A tryptophan next to a run of acidic residues marks the site explored here, on a DUF4352 domain-containing protein from Domibacillus. The binder is a nanobody, and both chains are numbered sequentially, without an antibody numbering scheme. All structures and binding outcomes are computed estimates, and none has been measured.

Target: MKRLSLMIALLLAAGCSNNASLETINKEPAAAAKTETAVETTEAAAVLYVPNPQVTDDQTLVKENETVSDGKGELTLLRYQSADEQVQVGPVQMTLNEAKVMHFTPDYSMIDFFHMYTHDEQFDFVKVNVTFKNTSDEPVKFNPVAHLKTSTGEMKTWEDDFYLEELAGTLEPGERKSGSMGFIVEKGETIEWIGLLTSDAVNGKNEIIEQGKNVRLDF

Starting nanobody: QVQLVETGGGLVQPGGSLRLSCAASGFNFRNYRMGWARQVPGKGLEWVSYIRPNGRTSYQDSVKGRFTISRDNAKSTVYLQMNSLKPEDTAVYYCATQEYSGGVPTDDVSWGQGTQVTVSS

Backbone model:
């Protein structure tokens, strides 16, 4: 009964005259949402820098074949490309800041987390880092990476991301977000390029403002 | 397809505790916000709590400090621990998740059939 939730919500609203809406189920209270947004927009400035809870911090990892470690595991950089690839999707301005291909050996404590994504105890993945902003005075819904493809023929969706930084969602007017997504890839073949497809930019009435755009990055 | 199944409701005295569970299937659970909403008799549907993929939580003011939402991604299960229950907490409790289309969250919500919680002497 998947579509029953929408139909039930509509029927309840029409028949019950109550003031609740299903929109409140998935929204934070305004005060909490504002606080959360402010924290995320200052991440790089960072009184409140919060490391990713699943993946080793790679901020200093910019030279191929170098390794960094922390309590979550060990990363080795396989491919790196600094970028400033900008794309505009309706009112959303997005920059692809960099992409990496890395080898990850998760710490023993993290193996159960990653078994949801792979049977391997260590694996390669593509990481992308993006910044995006709603340049309009109206809310917009956006996902910076709805799909990712590799030169080796792999296709990923936003549901394959294991960074879990919750970049997709509503951008309030003027809101900026930055963060990373990561996608496990097959070992063996060298990745020569990746392609990102953004989501559509969608307004508060669920109308498409502009279709998503492709962003390509060559290593 | 999305399935959400709530369990753990029942009759409890004021001041008592209950733990609700929601087993989820048909989607990549760990990438989704999960939440609880309730239908209070004579009132509309209201949100109670939700938990983000990264583990951060939010609560309605009336339940802060009494209710705790959590998730177990390995089991695709979300929980609501309800302590210090009051008669005003009597409601049907629904597990919920936001639907996505083309990678963008929609206004649609998937939710289960609900579990009754009754707080009464």
């Amino acid at each position: 009964m998947k579509r029953l939730s929408l139909m039930i919500a509509l029927l309840l609203a029409a028949g019950c005259s109550n003031n609740a809406s299903l929109e409140t189920i998935n929204k934070e209270p305004a005060a909490a949402a504002k606080t959360e947004t402010a924290v995320e927009t200052t991440e790089a400035a960072a009184v409140l820098y919060v490391p990713n809870p699943q993946v080793t911090d790679d901020q200093t990892l910019v030279k191929e074949n170098e390794t960094v470690s922390d309590g979550k595991g060990e990363l080795t950089l396989l491919r790196y490309q600094s970028a400033d690839e900008q794309v505009q999707v309706g009112p959303v301005q997005m920059t692809l800041n960099e992409a990496k291909v890395m080898h990850f050996t998760p710490d023993y404590s993290m193996i159960d987390f990653f078994h949801m994504y792979t049977h391997d105890e260590q694996f390669d993945f593509v990481k992308v880092n993006v910044t995006f902003k709603n340049t309009s005075d109206e809310p917009v819904k956006f996902n910076p990476v709805a799909h990712l493809k590799t030169s080796t023929g792999e296709m990923k969706t936003w549901e394959d991301d294991f960074y879990l930084e919750e970049l997709a969602g509503t951008l309030e007017p003027g809101e900026r977000k930055s963060g990373s997504m990561g996608f496990i890839v097959e070992k063996g073949e060298t990745i020569e390029w990746i392609g990102l497809l953004t989501s559509d930019a969608v307004n508060g009435k669920n109308e498409i403002i502009e279709q998503g755009k492709n962003v390509r990055l060559d290593f | 397809q999305v399935q959400l199944v709530e369990t753990g409701g029942g009759l409890v005295q004021p001041g008592g505790s209950l733990r609700l569970s929601c087993a989820a299937s048909g989607f990549n659970f760990r990438n989704y916000r999960m939440g609880w909403a309730r239908q209070v008799p004579g009132k509309g549907l209201e949100w109670v709590s939700y938990i983000r993929p990264n583990g951060r939580t939010s609560y309605q003011d009336s339940v802060k400090g009494r209710f705790t939402i959590s998730r177990d991604n390995a089991k695709s299960t979300v929980y609501l621990q309800m302590n210090s229950l009051k008669p005003e907490d009597t409601a049907v409790y629904y597990c919920a998740t936001q639907e996505y289309s083309g990678g963008v969250p929609t206004d649609d919500v998937s939710w289960g059939q609900g579990t009754q919680v009754t707080v009464s002497s």

Each mutant is compared with the parent sequence, the best design up to that point. Edits are always in the nanobody.

Which way does predicted binding move with Asn54Arg and Asp107Ile?

Result: Downward, with no reliable pose. In the parent, CDR2's Asn54 grazes target Leu164, while CDR3's Asp107 forms a salt bridge with target Lys141 and a hydrogen bond with target Asn206. Isoleucine can make neither bond, though the arginine may also be responsible. The parent stays.

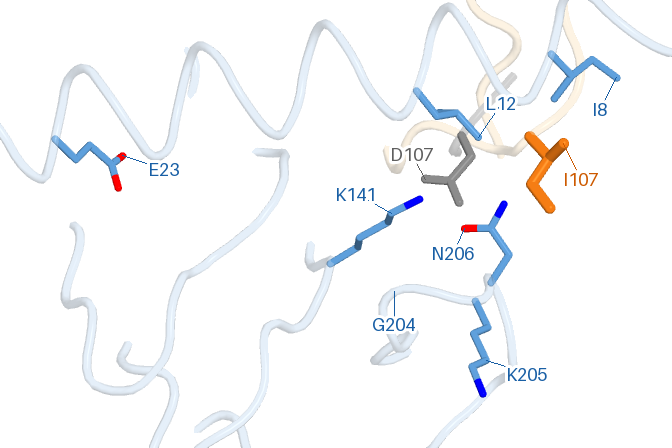
Asp107Ile near target Lys141 and Asn206, with the old side chain gray, the new one orange and target residues blue. In every panel, a dashed line is a polar contact in that particular model; the description keeps to bonds found in a majority of the models.

Would you expect Asn54Asp, Tyr100Phe and Gly102Ile to loosen the nanobody's hold?

Result: Yes, the predicted hold loosens greatly, and the pose is uncertain. In CDR3, Tyr100 rests on target Trp158 and Gly102 brushes target Ala146 and Ser199. Isoleucine may crowd that spot, and Asp54 adds negative charge near an acidic surface. All three edits are dropped.

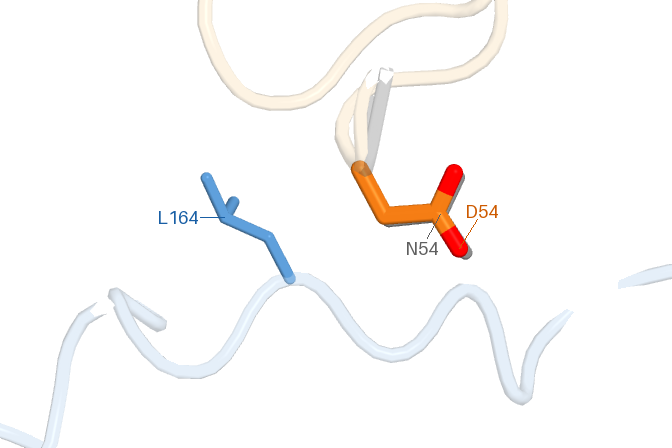
Asn54Asp beside target Leu164, laid onto the parent's pose.

Do Gln98Arg, Gly103Asn and Val104Ile, all in CDR3, strengthen, weaken or preserve binding?

Result: They strengthen it, by this estimate. Asn103 keeps glycine's backbone hydrogen bond to target Asn143 and adds packing against target Ala146 and Trp158, plausibly filling spare room. Ile104 retains valine's contacts with target Lys141, Ser199 and Val202, while Arg98 touches target Asn26 less than glutamine did. As the pose shifts, CDR1's Arg30 gains hydrogen bonds to the target backbone and Tyr32 loses its contacts. No edit can be credited alone, and this mutant becomes the parent.

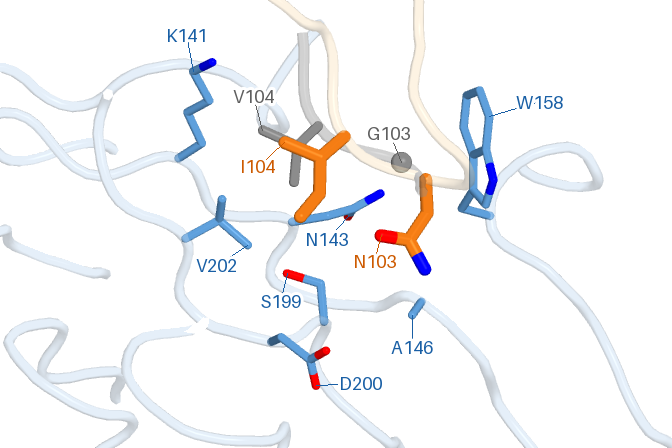
Val104Ile and Gly103Asn among target Lys141, Asn143, Trp158 and Val202.

With Asn28Asp, Arg30Gly and Asn103Leu, is the binder stronger or weaker?

Result: Much weaker in the prediction, with no dependable pose. CDR1's Asn28 lies against target Glu159, which could repel an aspartate. Glycine removes Arg30's bonds to the backbone of target Met116 and Glu159, and leucine replaces a polar side chain beside target Asn143. The parent is unchanged.

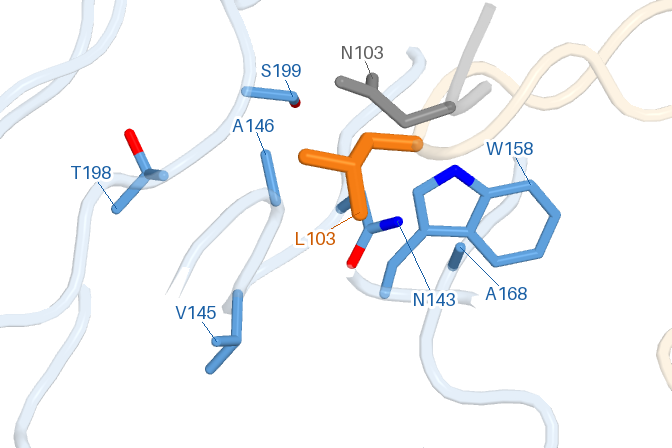
Asn103Leu near target Asn143, Ala146 and Trp158, laid onto the parent's pose.

In which direction do Arg30Gly and Ser58Gly take binding?

Result: Predicted binding deteriorates. Arg30 bonds to the target backbone and packs against target Met116 and Tyr117, whereas glycine only skims target Met116 and Leu164. CDR2's position 58 gives up a faint contact with target Pro29, and the pose moves. Losing arginine's reach seems the likelier cause. Neither edit is kept.

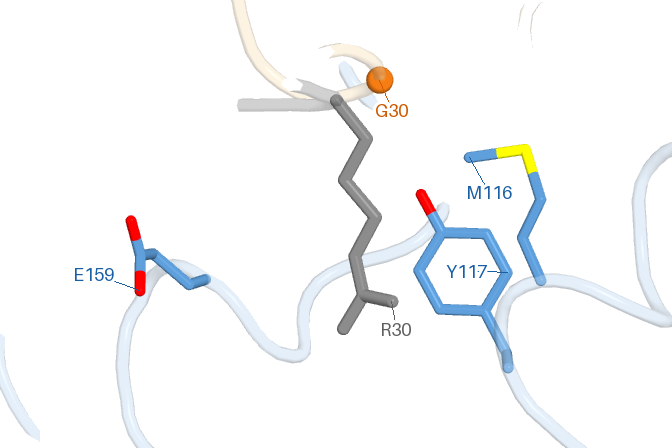
Arg30Gly beside target Met116, Tyr117 and Glu159.

Would Tyr32Ile and Tyr50Thr loosen the hold?

Result: No, the modelled hold tightens. CDR1's Tyr32 has no stable target contact, and isoleucine just reaches target Trp158. CDR2's Tyr50 brushes target Ile25 and Lys27, and threonine brushes only Ile25. Nanobody Asp107 trades its salt bridge for a hydrogen bond to target Thr170. These contacts do not readily explain the gain, though shedding two bulky rings may ease the fit. Both edits join the parent.

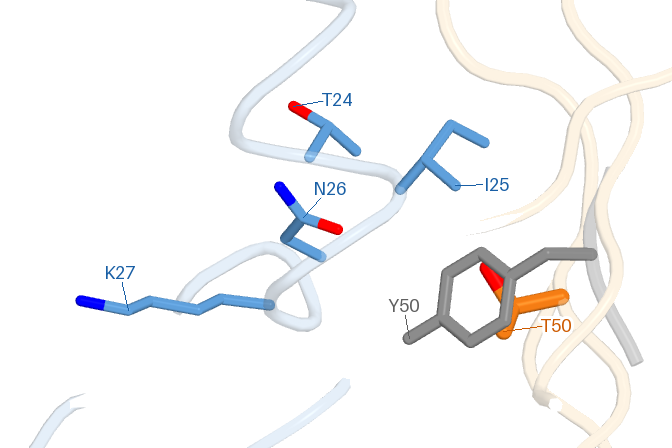
Tyr50Thr beside target Thr24, Ile25 and Lys27.

What is your best estimate for binding with Asn31Phe, Asn54Tyr and Pro105Leu?

Result: It weakens sharply, by this estimate, and no convincing pose emerges. CDR1's Asn31 sits against target Trp158 and Glu159, Asn54 against target Pro53 and Gln54, and CDR3's Pro105 against target Ala168 and Gly169. Rings in place of the small asparagines may not fit. The parent stands.

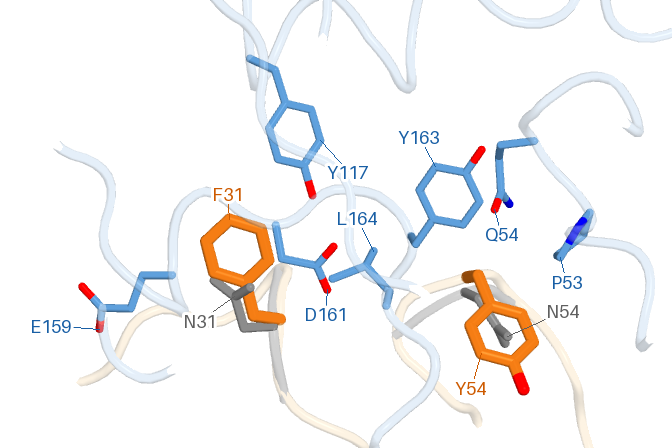
Asn54Tyr and Asn31Phe near target Pro53, Gln54 and Glu159, laid onto the parent's pose.

Would you call the mutant with Arg33Asn, Arg98Gln and Pro105Ser a stronger or weaker binder?

Result: Far weaker as computed, and its placement is doubtful. CDR1's Arg33 forms a salt bridge with target Glu166 and bonds to the backbone of target Asn26. Arg98 lightly touches that asparagine, and Pro105 covers target Ala168 and Gly169. Removing two positive charges near the glutamate is a plausible cause. The edits are discarded.

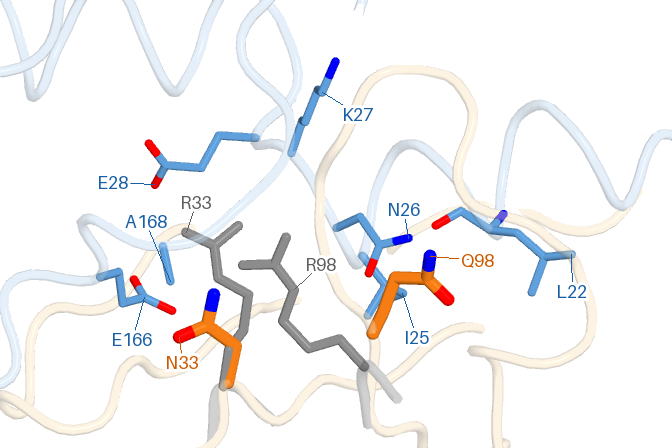
Arg33Asn and Arg98Gln near target Asn26 and Glu166, laid onto the parent's pose.

Which way does binding go with Asn31Phe and Ser58Tyr?

Result: Steeply downward in the model. Phe31 keeps asparagine's packing on target Trp158 and Glu159 and adds target Leu164. Tyr58 still touches target Glu28 but lacks serine's hydrogen bond to it. The pose shifts, and nanobody Arg30 loses its bond to target Met116, so the added bulk may displace useful neighbours. The parent stays.

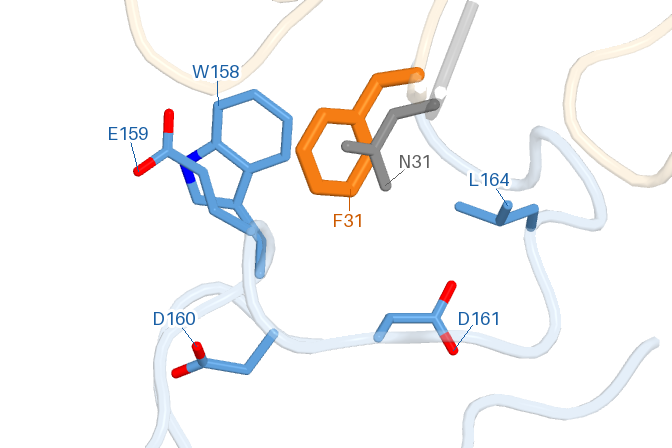
Asn31Phe among target Trp158, Glu159 and Leu164.

Would you expect a looser hold from Arg30Val, Tyr100Phe and Asn103Lys?

Result: Yes, the predicted hold is much looser, with no trustworthy pose. Valine cannot reproduce Arg30's hydrogen bonds to the target backbone. Tyr100 and Asn103 both lean on target Trp158, where one edit removes a hydroxyl and the other adds a long, charged chain. Their effects cannot be separated, and none is retained.

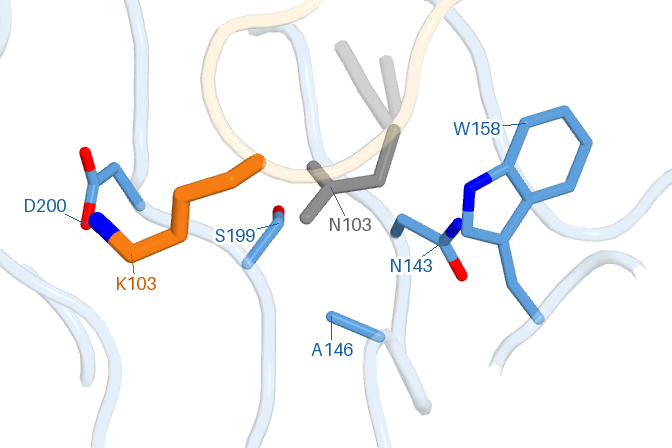
Asn103Lys near target Asn143 and Trp158, laid onto the parent's pose.

Do Asn28Ser, Arg52Trp and Asn54His strengthen, weaken or preserve binding?

Result: They weaken it, by this estimate. Ser28 and His54 keep the asparagines' contacts. CDR2's Arg52 forms salt bridges with target Glu28, Glu36 and Glu166, while tryptophan offers only a hydrogen bond to Glu166. The pose shifts and framework Trp47 leaves target Thr24, so the large ring may matter as well as the lost charge. The parent remains.

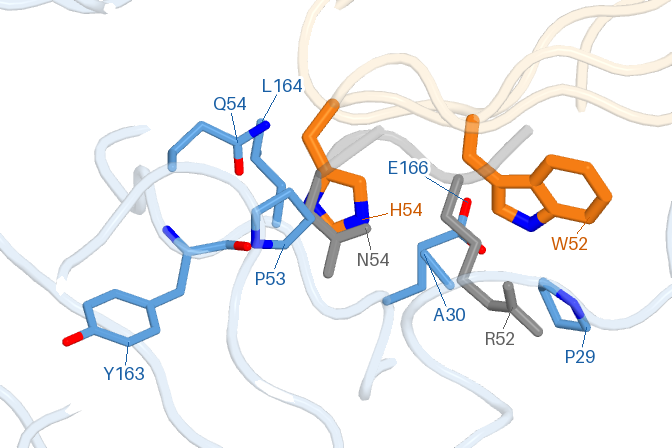
Arg52Trp and Asn54His near target Pro53, Gln54 and Glu166.

Do Thr50Ala and Arg52Tyr make a stronger or weaker binder?

Result: Neither; predicted binding is comparable. Ala50 loses threonine's light touch on target Ile25, and Tyr52 packs against target Glu166 without arginine's salt bridges. In the shifted pose, nanobody Arg98 pairs with that glutamate and may compensate. Charge at position 52 thus appears dispensable here, but the parent is kept.

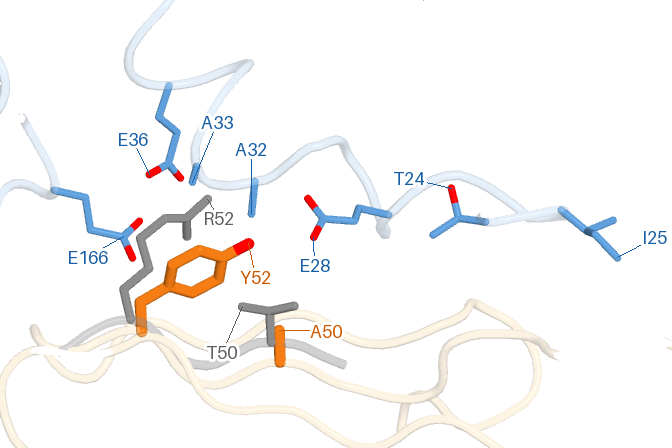
Arg52Tyr and Thr50Ala near target Ile25, Glu28, Glu36 and Glu166.

In which direction does binding change with Pro105Ile and Val109Leu?

Result: Upward; predicted binding improves. Ile105 covers target Ala168 and Gly169 as proline did. CDR3's Leu109 keeps valine's contacts with target Leu22 and Ile25 and extends to target Asn26. Elsewhere, nanobody Arg98 gains a salt bridge to target Glu166, while Tyr100 and Gly102 gain hydrogen bonds to target Glu159 and Trp158, respectively. The pair may let the loop settle more closely, and this mutant becomes the parent.

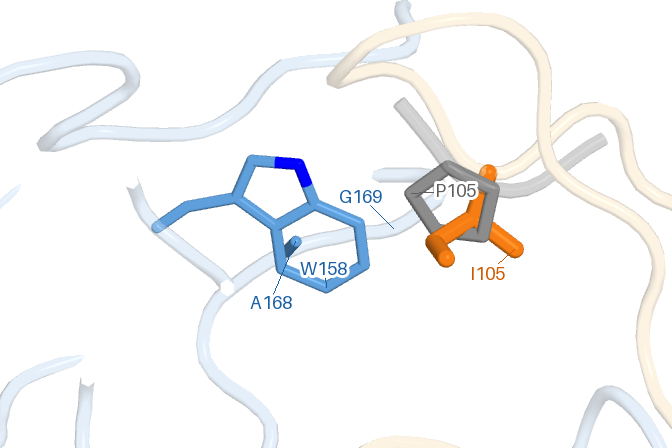
Pro105Ile beside target Trp158, Ala168 and Gly169.

Would Arg98Ser and Leu109Phe loosen the hold?

Result: Yes, it loosens markedly in the prediction. Serine loses Arg98's bonds to target Asn26 and Glu166. In a shifted pose, Phe109 meets target Ile8, Leu11 and Leu12 instead of the helix carrying Leu22 and Ile25. Lost charge, excess bulk or both could be responsible. The parent stays.

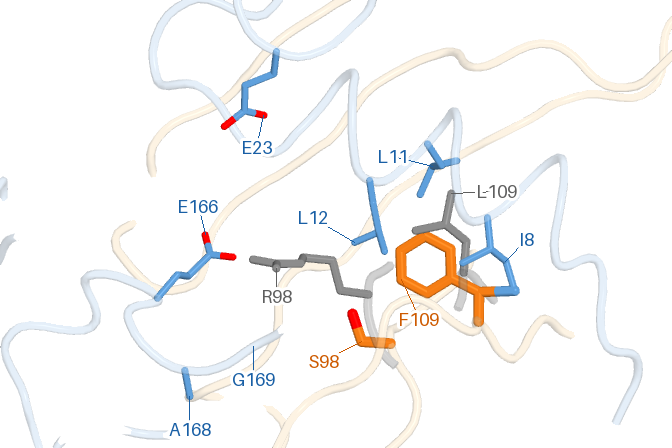
Leu109Phe and Arg98Ser with target Ile8, Leu11, Leu12 and Glu166.

What is your estimate for binding with Arg30Gly and Ile104Leu?

Result: It is predicted to weaken greatly. Glycine again forfeits Arg30's hydrogen bonds and its packing on target Tyr117. Leu104 adds target Phe142 and Ser199 to isoleucine's contacts, yet nanobody Arg98 loses its salt bridge to target Glu166. Touching more residues apparently does not offset these losses. Both edits are dropped.

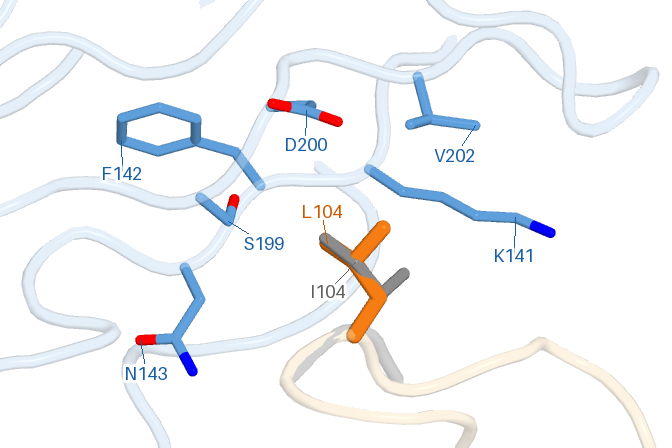
Ile104Leu among target Lys141, Phe142, Ser199 and Val202.

With Asn31Gly, Pro53Arg and Leu109Tyr, is the binder stronger or weaker?

Result: Much weaker as modelled, with no credible pose. Glycine strips away Asn31's side chain from target Trp158 and Glu159. Arginine replaces CDR2's compact Pro53 against target Leu164 and Glu166, and tyrosine may crowd Leu109's place on the target helix. The parent holds.

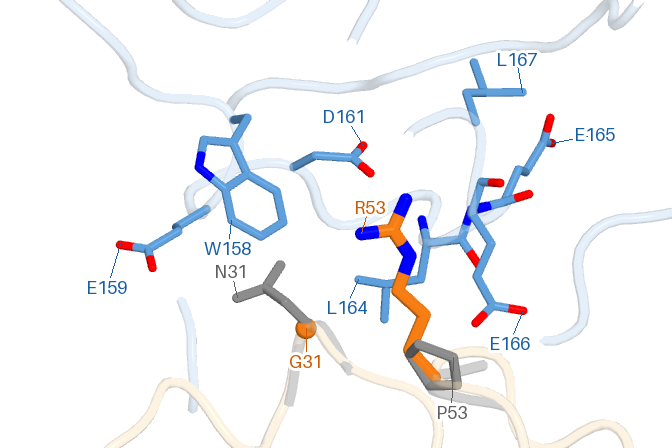
Pro53Arg and Asn31Gly near target Glu159, Leu164 and Glu166, laid onto the parent's pose.

Which way do Asn31Asp, Gly35Val and Asn54Tyr move binding?

Result: Predicted binding falls steeply, and the pose is unresolved. Asn31 bonds to the backbone of target Glu159, where aspartate would bring like charges together. Valine adds bulk where CDR1's Gly35 skims target Ile25, as does tyrosine beside target Pro53. None is carried forward.

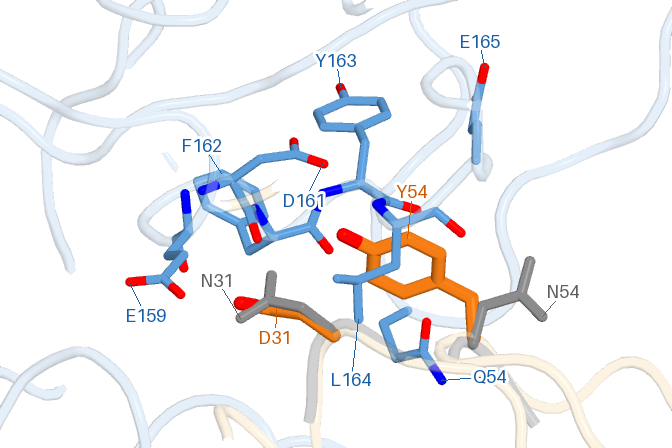
Asn54Tyr and Asn31Asp near target Gln54, Glu159 and Asp161, laid onto the parent's pose.

The best design overall carries Tyr32Ile, Tyr50Thr, Gln98Arg, Gly103Asn, Val104Ile, Pro105Ile and Val109Leu. It is predicted to bind far better than the starting nanobody, with a confidently modelled interface.

Final nanobody: QVQLVETGGGLVQPGGSLRLSCAASGFNFRNIRMGWARQVPGKGLEWVSTIRPNGRTSYQDSVKGRFTISRDNAKSTVYLQMNSLKPEDTAVYYCATREYSGNIITDDLSWGQGTQVTVSS

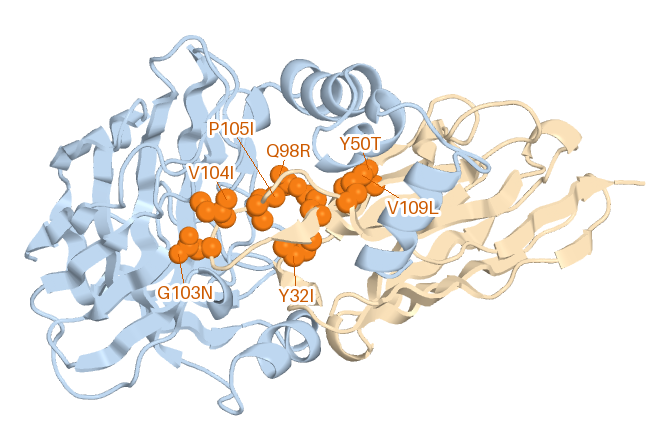
The final complex, with the target pale blue, the nanobody pale orange and side chains that differ from the start as orange spheres.

So what does this target want? Since edits always came in groups, each preference is an inference. Around target Trp158 and Glu159, the predictions favor polar nanobody residues that both pack and hydrogen-bond: Arg30, Asn31, Tyr100 and Asn103. Target Glu166 favors positive partners, supplied by nanobody Arg33, Arg52 and Arg98, although position 52 tolerates tyrosine alongside Ala50.

The predictions also favor medium aliphatic side chains in CDR3: Ile104 against target Lys141 and Val202, Ile105 over target Ala168 and Gly169, and Leu109 against target Leu22 and Ile25, on the helix that framework Trp47 and Trp111 also touch. They disfavor shortening nanobody Arg30, replacing Asn31 or Asn54, adding negative charge near target Glu159, and putting aromatic rings at nanobody position 109.